Student: An arginine sits in a loop of our target, the RQC P-site tRNA stabilizing factor from Clostridia. How does the 72-residue minibinder meet it?

The target is MRIDKYLKVSRLIKRRTLANEACEQGRVKINGKTAKPSSEVNVGDIIEIQFGNSLTKVEVTSVAEHVTKAGSKEMYIIK

The starting binder is QPPPKAKKGSKLTPDQIDAALDVILENVKGKGGGKITPEQSAIIDALEENKANMDDDDLFTLEILKRARAAQ

Predicted structure:
């Protein structure tokens, strides 16, 4: 799954355009490497998101698509 | 329903904040590739006064829009 889609589906970033822009600004890393919007996300990956002064770090536990808020939280574990 | 015209000092609901951020973000970074209009600039000022009703995603979006406005 593309990281820009993963971020939106998981609700880590609620706007897909914003997820794309975050990647373009170098604010998103997969396993310590700056991600492109098209970068692939796999189970076990570590994602870091820099929201201004806030850093969110998660481990990917699922890439299955969920439509509910509760289901989206099962896609990752906060680190 | 279209969002009301926002003015400095306006109180915005979370739905109005989401709608305003979505529209302006799509104009600047989406398909539009446009500049922030004077009307959108006033909405950005109103959003700046409503940060208490914003989550981290909203705050990040607002910062992107403020930087885009300053750059034009």

Tutor: That is Arg15, which with its neighbour Lys14 faces aspartates from the binder's first and third helices and a loop. Every structure and change in binding here is a computational prediction, unconfirmed by measurement. Each variant is built on and compared with the best design so far, the reference.

Student: What does E26D+K29N do in the first helix?

Tutor: It ranks far worse. In the reference, Glu26 hydrogen-bonds to target Thr17, and Lys29 forms a salt bridge with target Glu21. Shorter side chains may fall short, but the variant has no reliable pose to check.

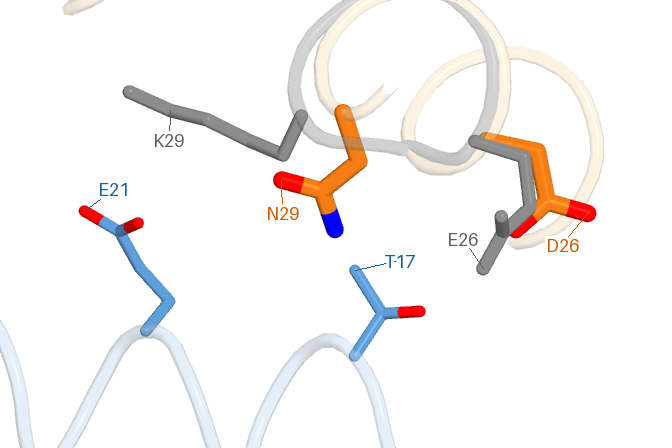
E26D+K29N overlaid on the reference pose, with old side chains gray, new ones orange, and target Thr17 and Glu21 blue. The close-ups each come from a single predicted structure, whose polar contacts are dashed; a bond that most other predictions lack is treated as absent in the text.

Student: And L21F+D55I+D57N?

Tutor: Far worse too, with no dependable placement. Binder Leu21 rests against target Arg15, while Asp55 and Asp57 pair with target Lys14 and Arg15. Removing two negative charges beside that basic loop could contribute.

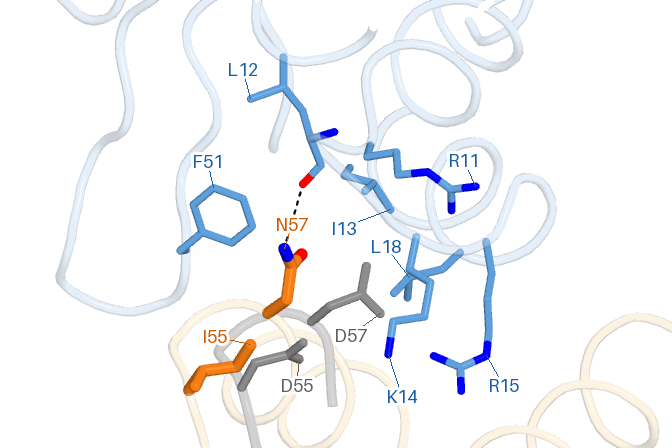
D55I+D57N near target Lys14 and Arg15.

Student: How about E26M+D57N?

Tutor: It ranks about the same and is not kept. Met26 only grazes target Thr17. Asn57, in the third helix, loses the salt bridge but adds a hydrogen bond to the target's Leu12 backbone and contact with Ile13, perhaps compensating.

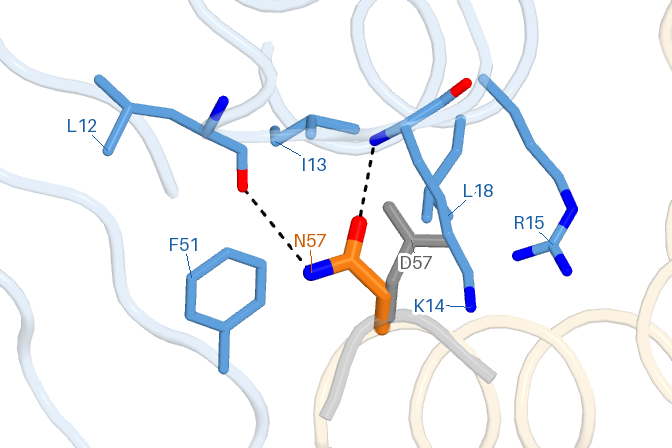
D57N beside target Leu12, Ile13, Lys14 and Arg15.

Student: L21K+K29R?

Tutor: This ranks far worse, and its pose is uncertain. Arginine preserves the charge at 29, but lysine at 21 would put a positive charge beside target Arg15, a plausible repulsion.

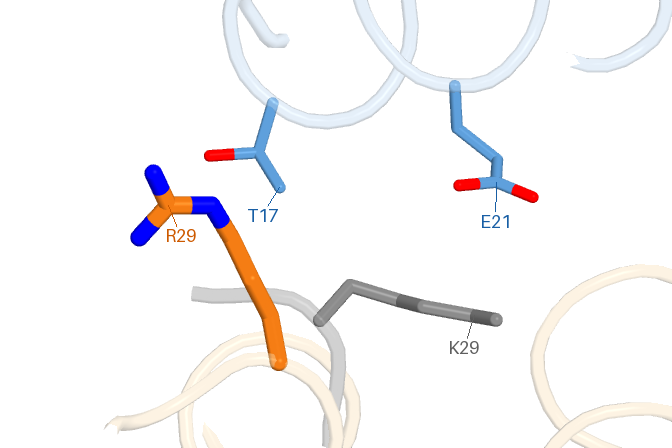
K29R overlaid on the reference pose near target Thr17 and Glu21.

Student: What happens with L21Y+D57G?

Tutor: The ranking is far worse, without a trustworthy pose. Tyrosine may crowd target Arg15, and glycine removes the side chain that lay against target Lys14 and Leu18.

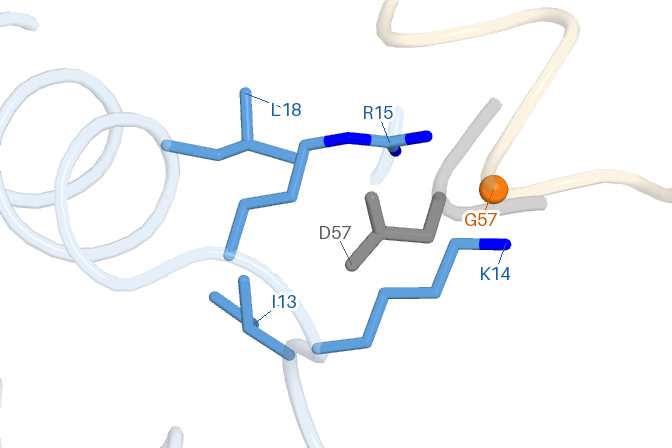
D57G overlaid on the reference pose near target Lys14, Arg15 and Leu18.

Student: And D22S+D57Q?

Tutor: It ranks better and becomes the reference. Ser22 hydrogen-bonds to target Arg15 in place of a salt bridge. Gln57 also gives up its bridge, but bonds to the target backbone at both Leu12 and Lys14, and adds packing against Ile13 and Phe51. Binder Asp18 loses its bridge to Lys14. The longer, neutral amide seems to suit this loop, though neither swap is isolated.

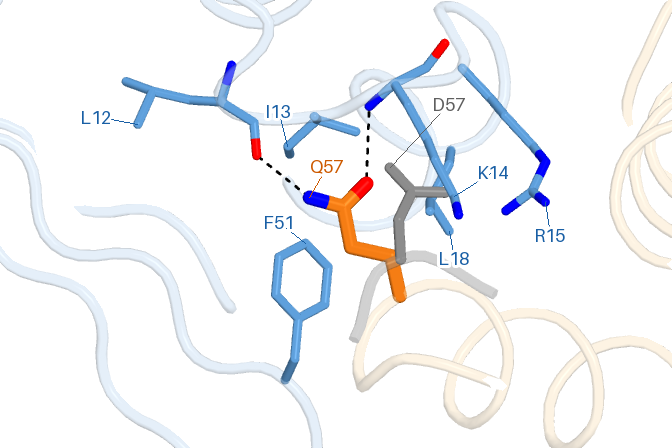
D57Q among target Leu12, Ile13, Lys14 and Phe51.

Student: What about K29R+D56A?

Tutor: The ranking hardly moves, so the reference stays. Arg29 still pairs with target Glu21. Ala56 loses aspartate's hydrogen bond to target Ser54, merely brushing it and Phe51, so that bond appears dispensable.

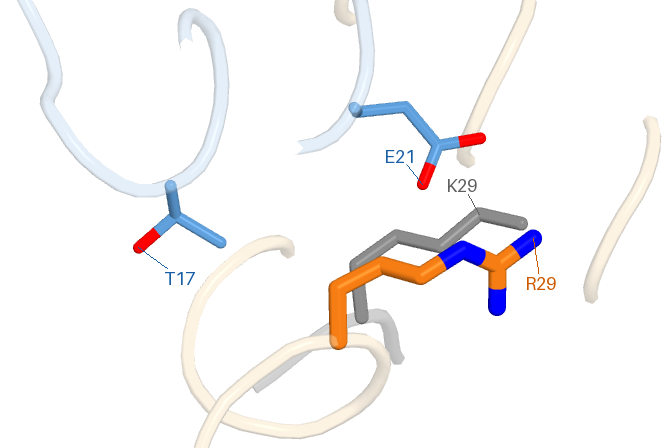
K29R near target Thr17 and Glu21.

Student: E26D+N53K?

Tutor: This ranks better, and both swaps carry forward. Asp26 keeps the hydrogen bond to target Thr17, so the shorter acid does reach. Position 53, in the second helix, has no lasting target contact either way. The contacts don't explain the gain.

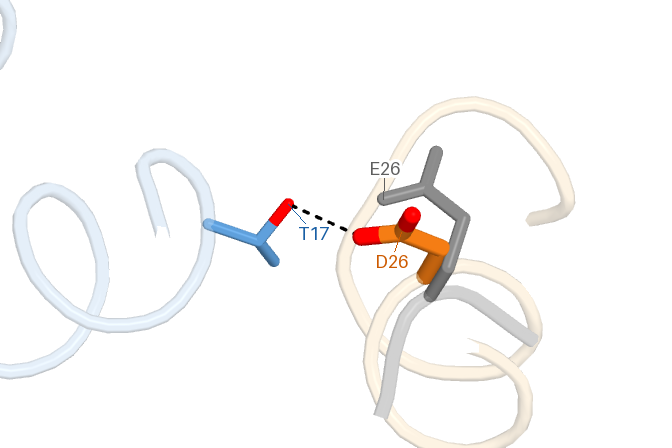
E26D beside target Thr17.

Student: How does A19I+E48I+D56V fare?

Tutor: It ranks better, making it the new reference. Val56 trades the hydrogen bond to target Ser54 for packing against Phe51, a natural partner for a nonpolar side chain. Binder positions 19 and 48 make no steady contact before or after, yet may contribute.

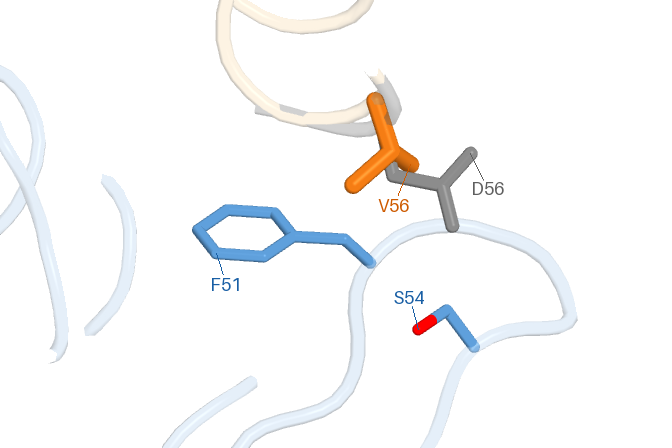
D56V beside target Phe51 and Ser54.

Student: And D55Q+Q57R+F60L?

Tutor: Far worse, with no reliable pose. The swaps remove an acid facing target Lys14, bring positive charge to the basic loop, and shrink binder Phe60, whose ring spans target Leu18, Gln25, Arg27 and Phe51. Any of these could hurt.

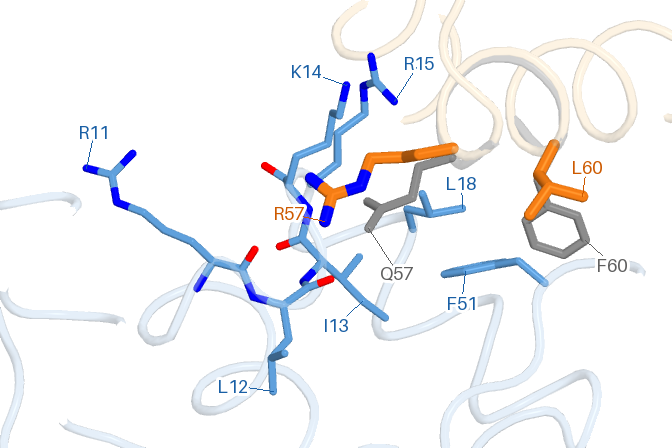
Q57R+F60L overlaid on the reference pose near target Lys14, Leu18 and Phe51.

Student: D18A+A42D?

Tutor: It ranks about level and is set aside. Ala18 loses the salt bridge to target Arg15, and binder Ser22 and Thr61 lose their hydrogen bonds to it. Position 42 stays off the interface. Why these losses cost so little is unclear.

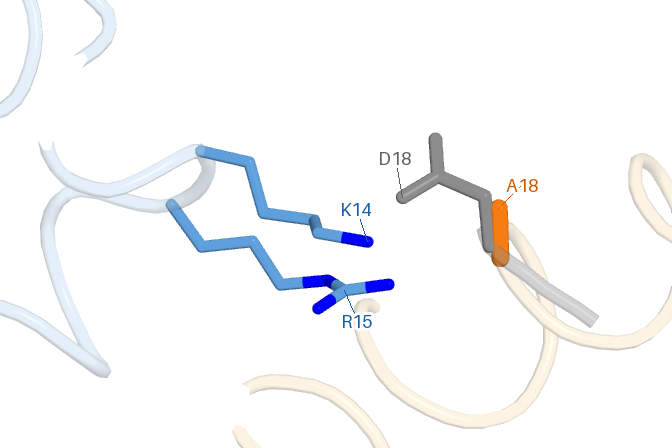
D18A near target Lys14 and Arg15.

Student: What of D18A+V56D?

Tutor: That pair ranks worse. Ala18 bonds to target Arg15 through its backbone, while binder Leu21 and Thr61 lose hold of that arginine. Asp56 leaves target Phe51 for Ser54. Since D18A was tolerated before, losing valine is the likelier cause.

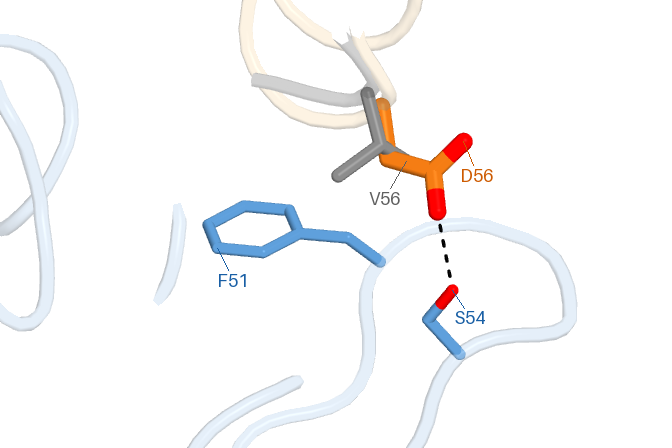
V56D beside target Phe51 and Ser54.

Student: And D26H+K29Y+Q57N?

Tutor: It ranks far worse. His26 loses the hydrogen bond to target Thr17, while Tyr29 still leans on Glu21. Asn57 keeps the backbone bonds but no longer reaches target Leu18 or Phe51, suggesting glutamine's length matters. Binder Arg67 also comes near the like-charged target Arg27.

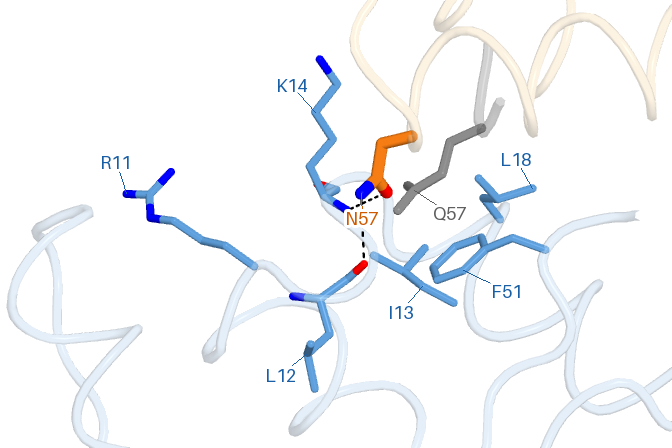
Q57N with target Leu12, Lys14, Leu18 and Phe51.

Student: How about L21T+D58I?

Tutor: Again the ranking is far worse. Leu21 lay against target Arg15, and Asp58 bridged both Lys14 and Arg15; neither replacement holds a steady contact. Binder Ser22 and Asp55 also lose their bonds to that pair, although Asp18 regains Lys14. The grip on the loop probably loosens.

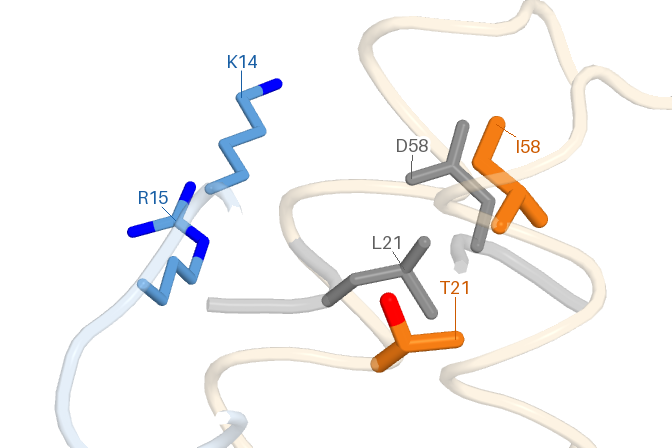
L21T+D58I near target Lys14 and Arg15.

Student: S22R+G30A+D58A?

Tutor: This ranks far worse and cannot be placed confidently. Arginine replaces a hydrogen-bond partner of target Arg15 with a like charge, and alanine removes Asp58's bridges, both plausible costs. Binder Gly30, in a loop skimming target Thr17, may also need its flexibility.

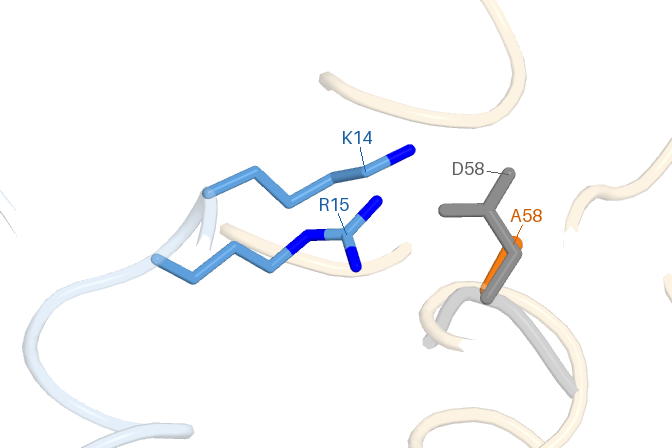
D58A overlaid on the reference pose near target Lys14 and Arg15.

Student: What does L25K+K29Y do?

Tutor: It ranks far worse, leaving the pose unresolved. Binder Leu25 nestles against target Thr17 and Leu18, where partly burying a charge could be costly. Tyrosine also removes the positive charge near target Glu21.

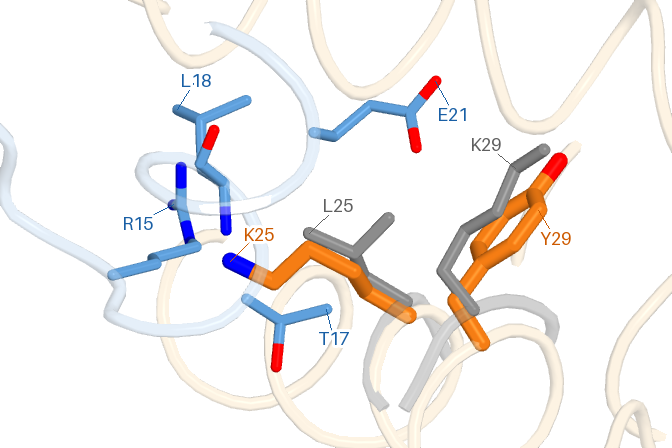
L25K+K29Y overlaid on the reference pose near target Thr17, Leu18 and Glu21.

Student: And K29L+T61V+I64N?

Tutor: Far worse than the reference. Leu29 touches target Thr17 as well as Glu21, but has no charge. Val61, lacking a hydroxyl, exchanges the bond to target Arg15 for contact with Leu18. Asn64 trades packing on target Glu21 for a bond to Gln25. The new contacts apparently don't repay the old.

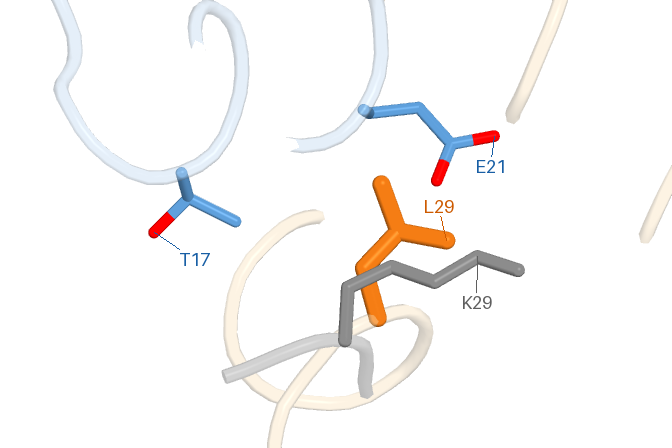
K29L beside target Thr17 and Glu21.

Student: G30M+Q57K?

Tutor: The variant ranks far worse, with no convincing pose. Lysine lacks the amide that bonds to the target backbone and adds charge near target Lys14. Methionine might also strain the binder's loop.

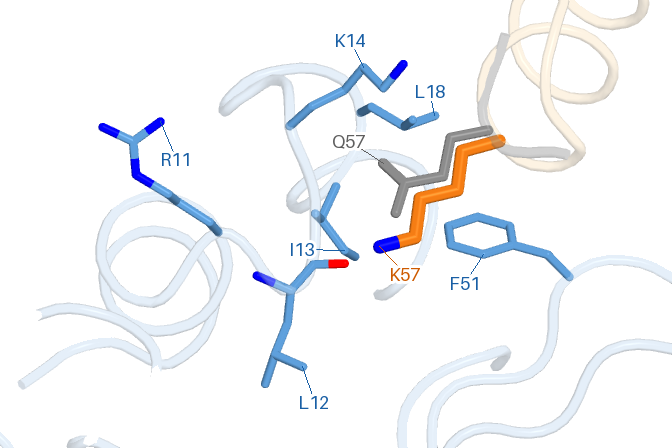
Q57K overlaid on the reference pose near target Leu12, Lys14 and Phe51.

Student: What about L21F+F60E?

Tutor: It ranks far worse. Phe21 still lies against target Arg15. Glu60 forms a salt bridge with target Arg27 and keeps Phe51, but loses Leu18 and Gln25. Binder Ser22, Leu25 and Asp26 shed contacts too. A salt bridge may be a poor substitute for the ring, though bulk at 21 could share the blame.

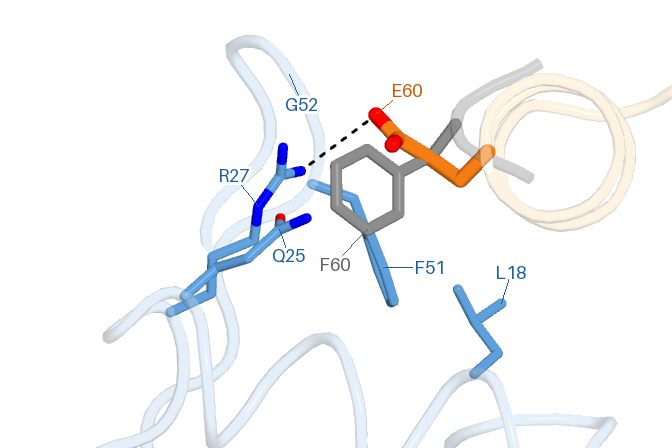
F60E among target Leu18, Gln25, Arg27 and Phe51.

Student: Which design comes out best?

Tutor: The one carrying A19I+D22S+E26D+E48I+N53K+D56V+D57Q. It ranks far better than the start in predicted binding, with a confidently modelled interface.

Its sequence is QPPPKAKKGSKLTPDQIDIALSVILDNVKGKGGGKITPEQSAIIDALIENKAKMDVQDLFTLEILKRARAAQ

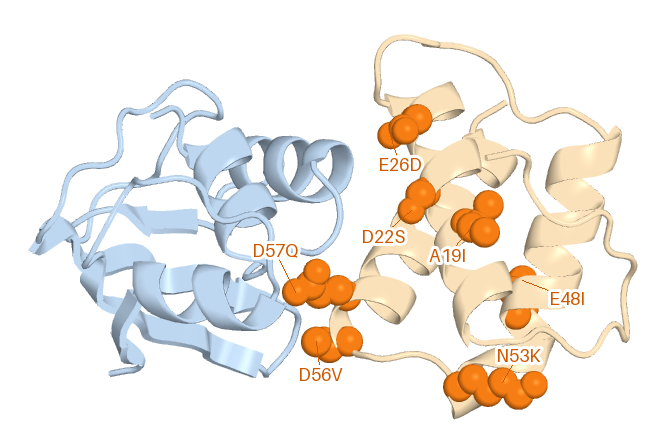
The final complex, with the target pale blue, the binder pale orange, and side chains changed from the start as orange spheres.

Student: So what does this target want from a binder?

Tutor: The predictions favor surrounding target Lys14 and Arg15 with acids at binder positions 55 and 58, hydroxyls at 22 and 61, and leucine at 21; the acid at 18 looks optional. Glutamine at 57 reaches both the loop backbone and the nonpolar patch of target Leu18 and Phe51, which binder Leu25, Val56 and Phe60 also cover. Along the target helix, they favor binder Asp26 facing Thr17, and Lys29 and Ile64 facing Glu21.

They disfavor positive charge at binder positions 21, 22, 25 and 57, and replacing Leu21, Asp58 or Phe60. Because the swaps came in groups, each single-position preference remains an inference.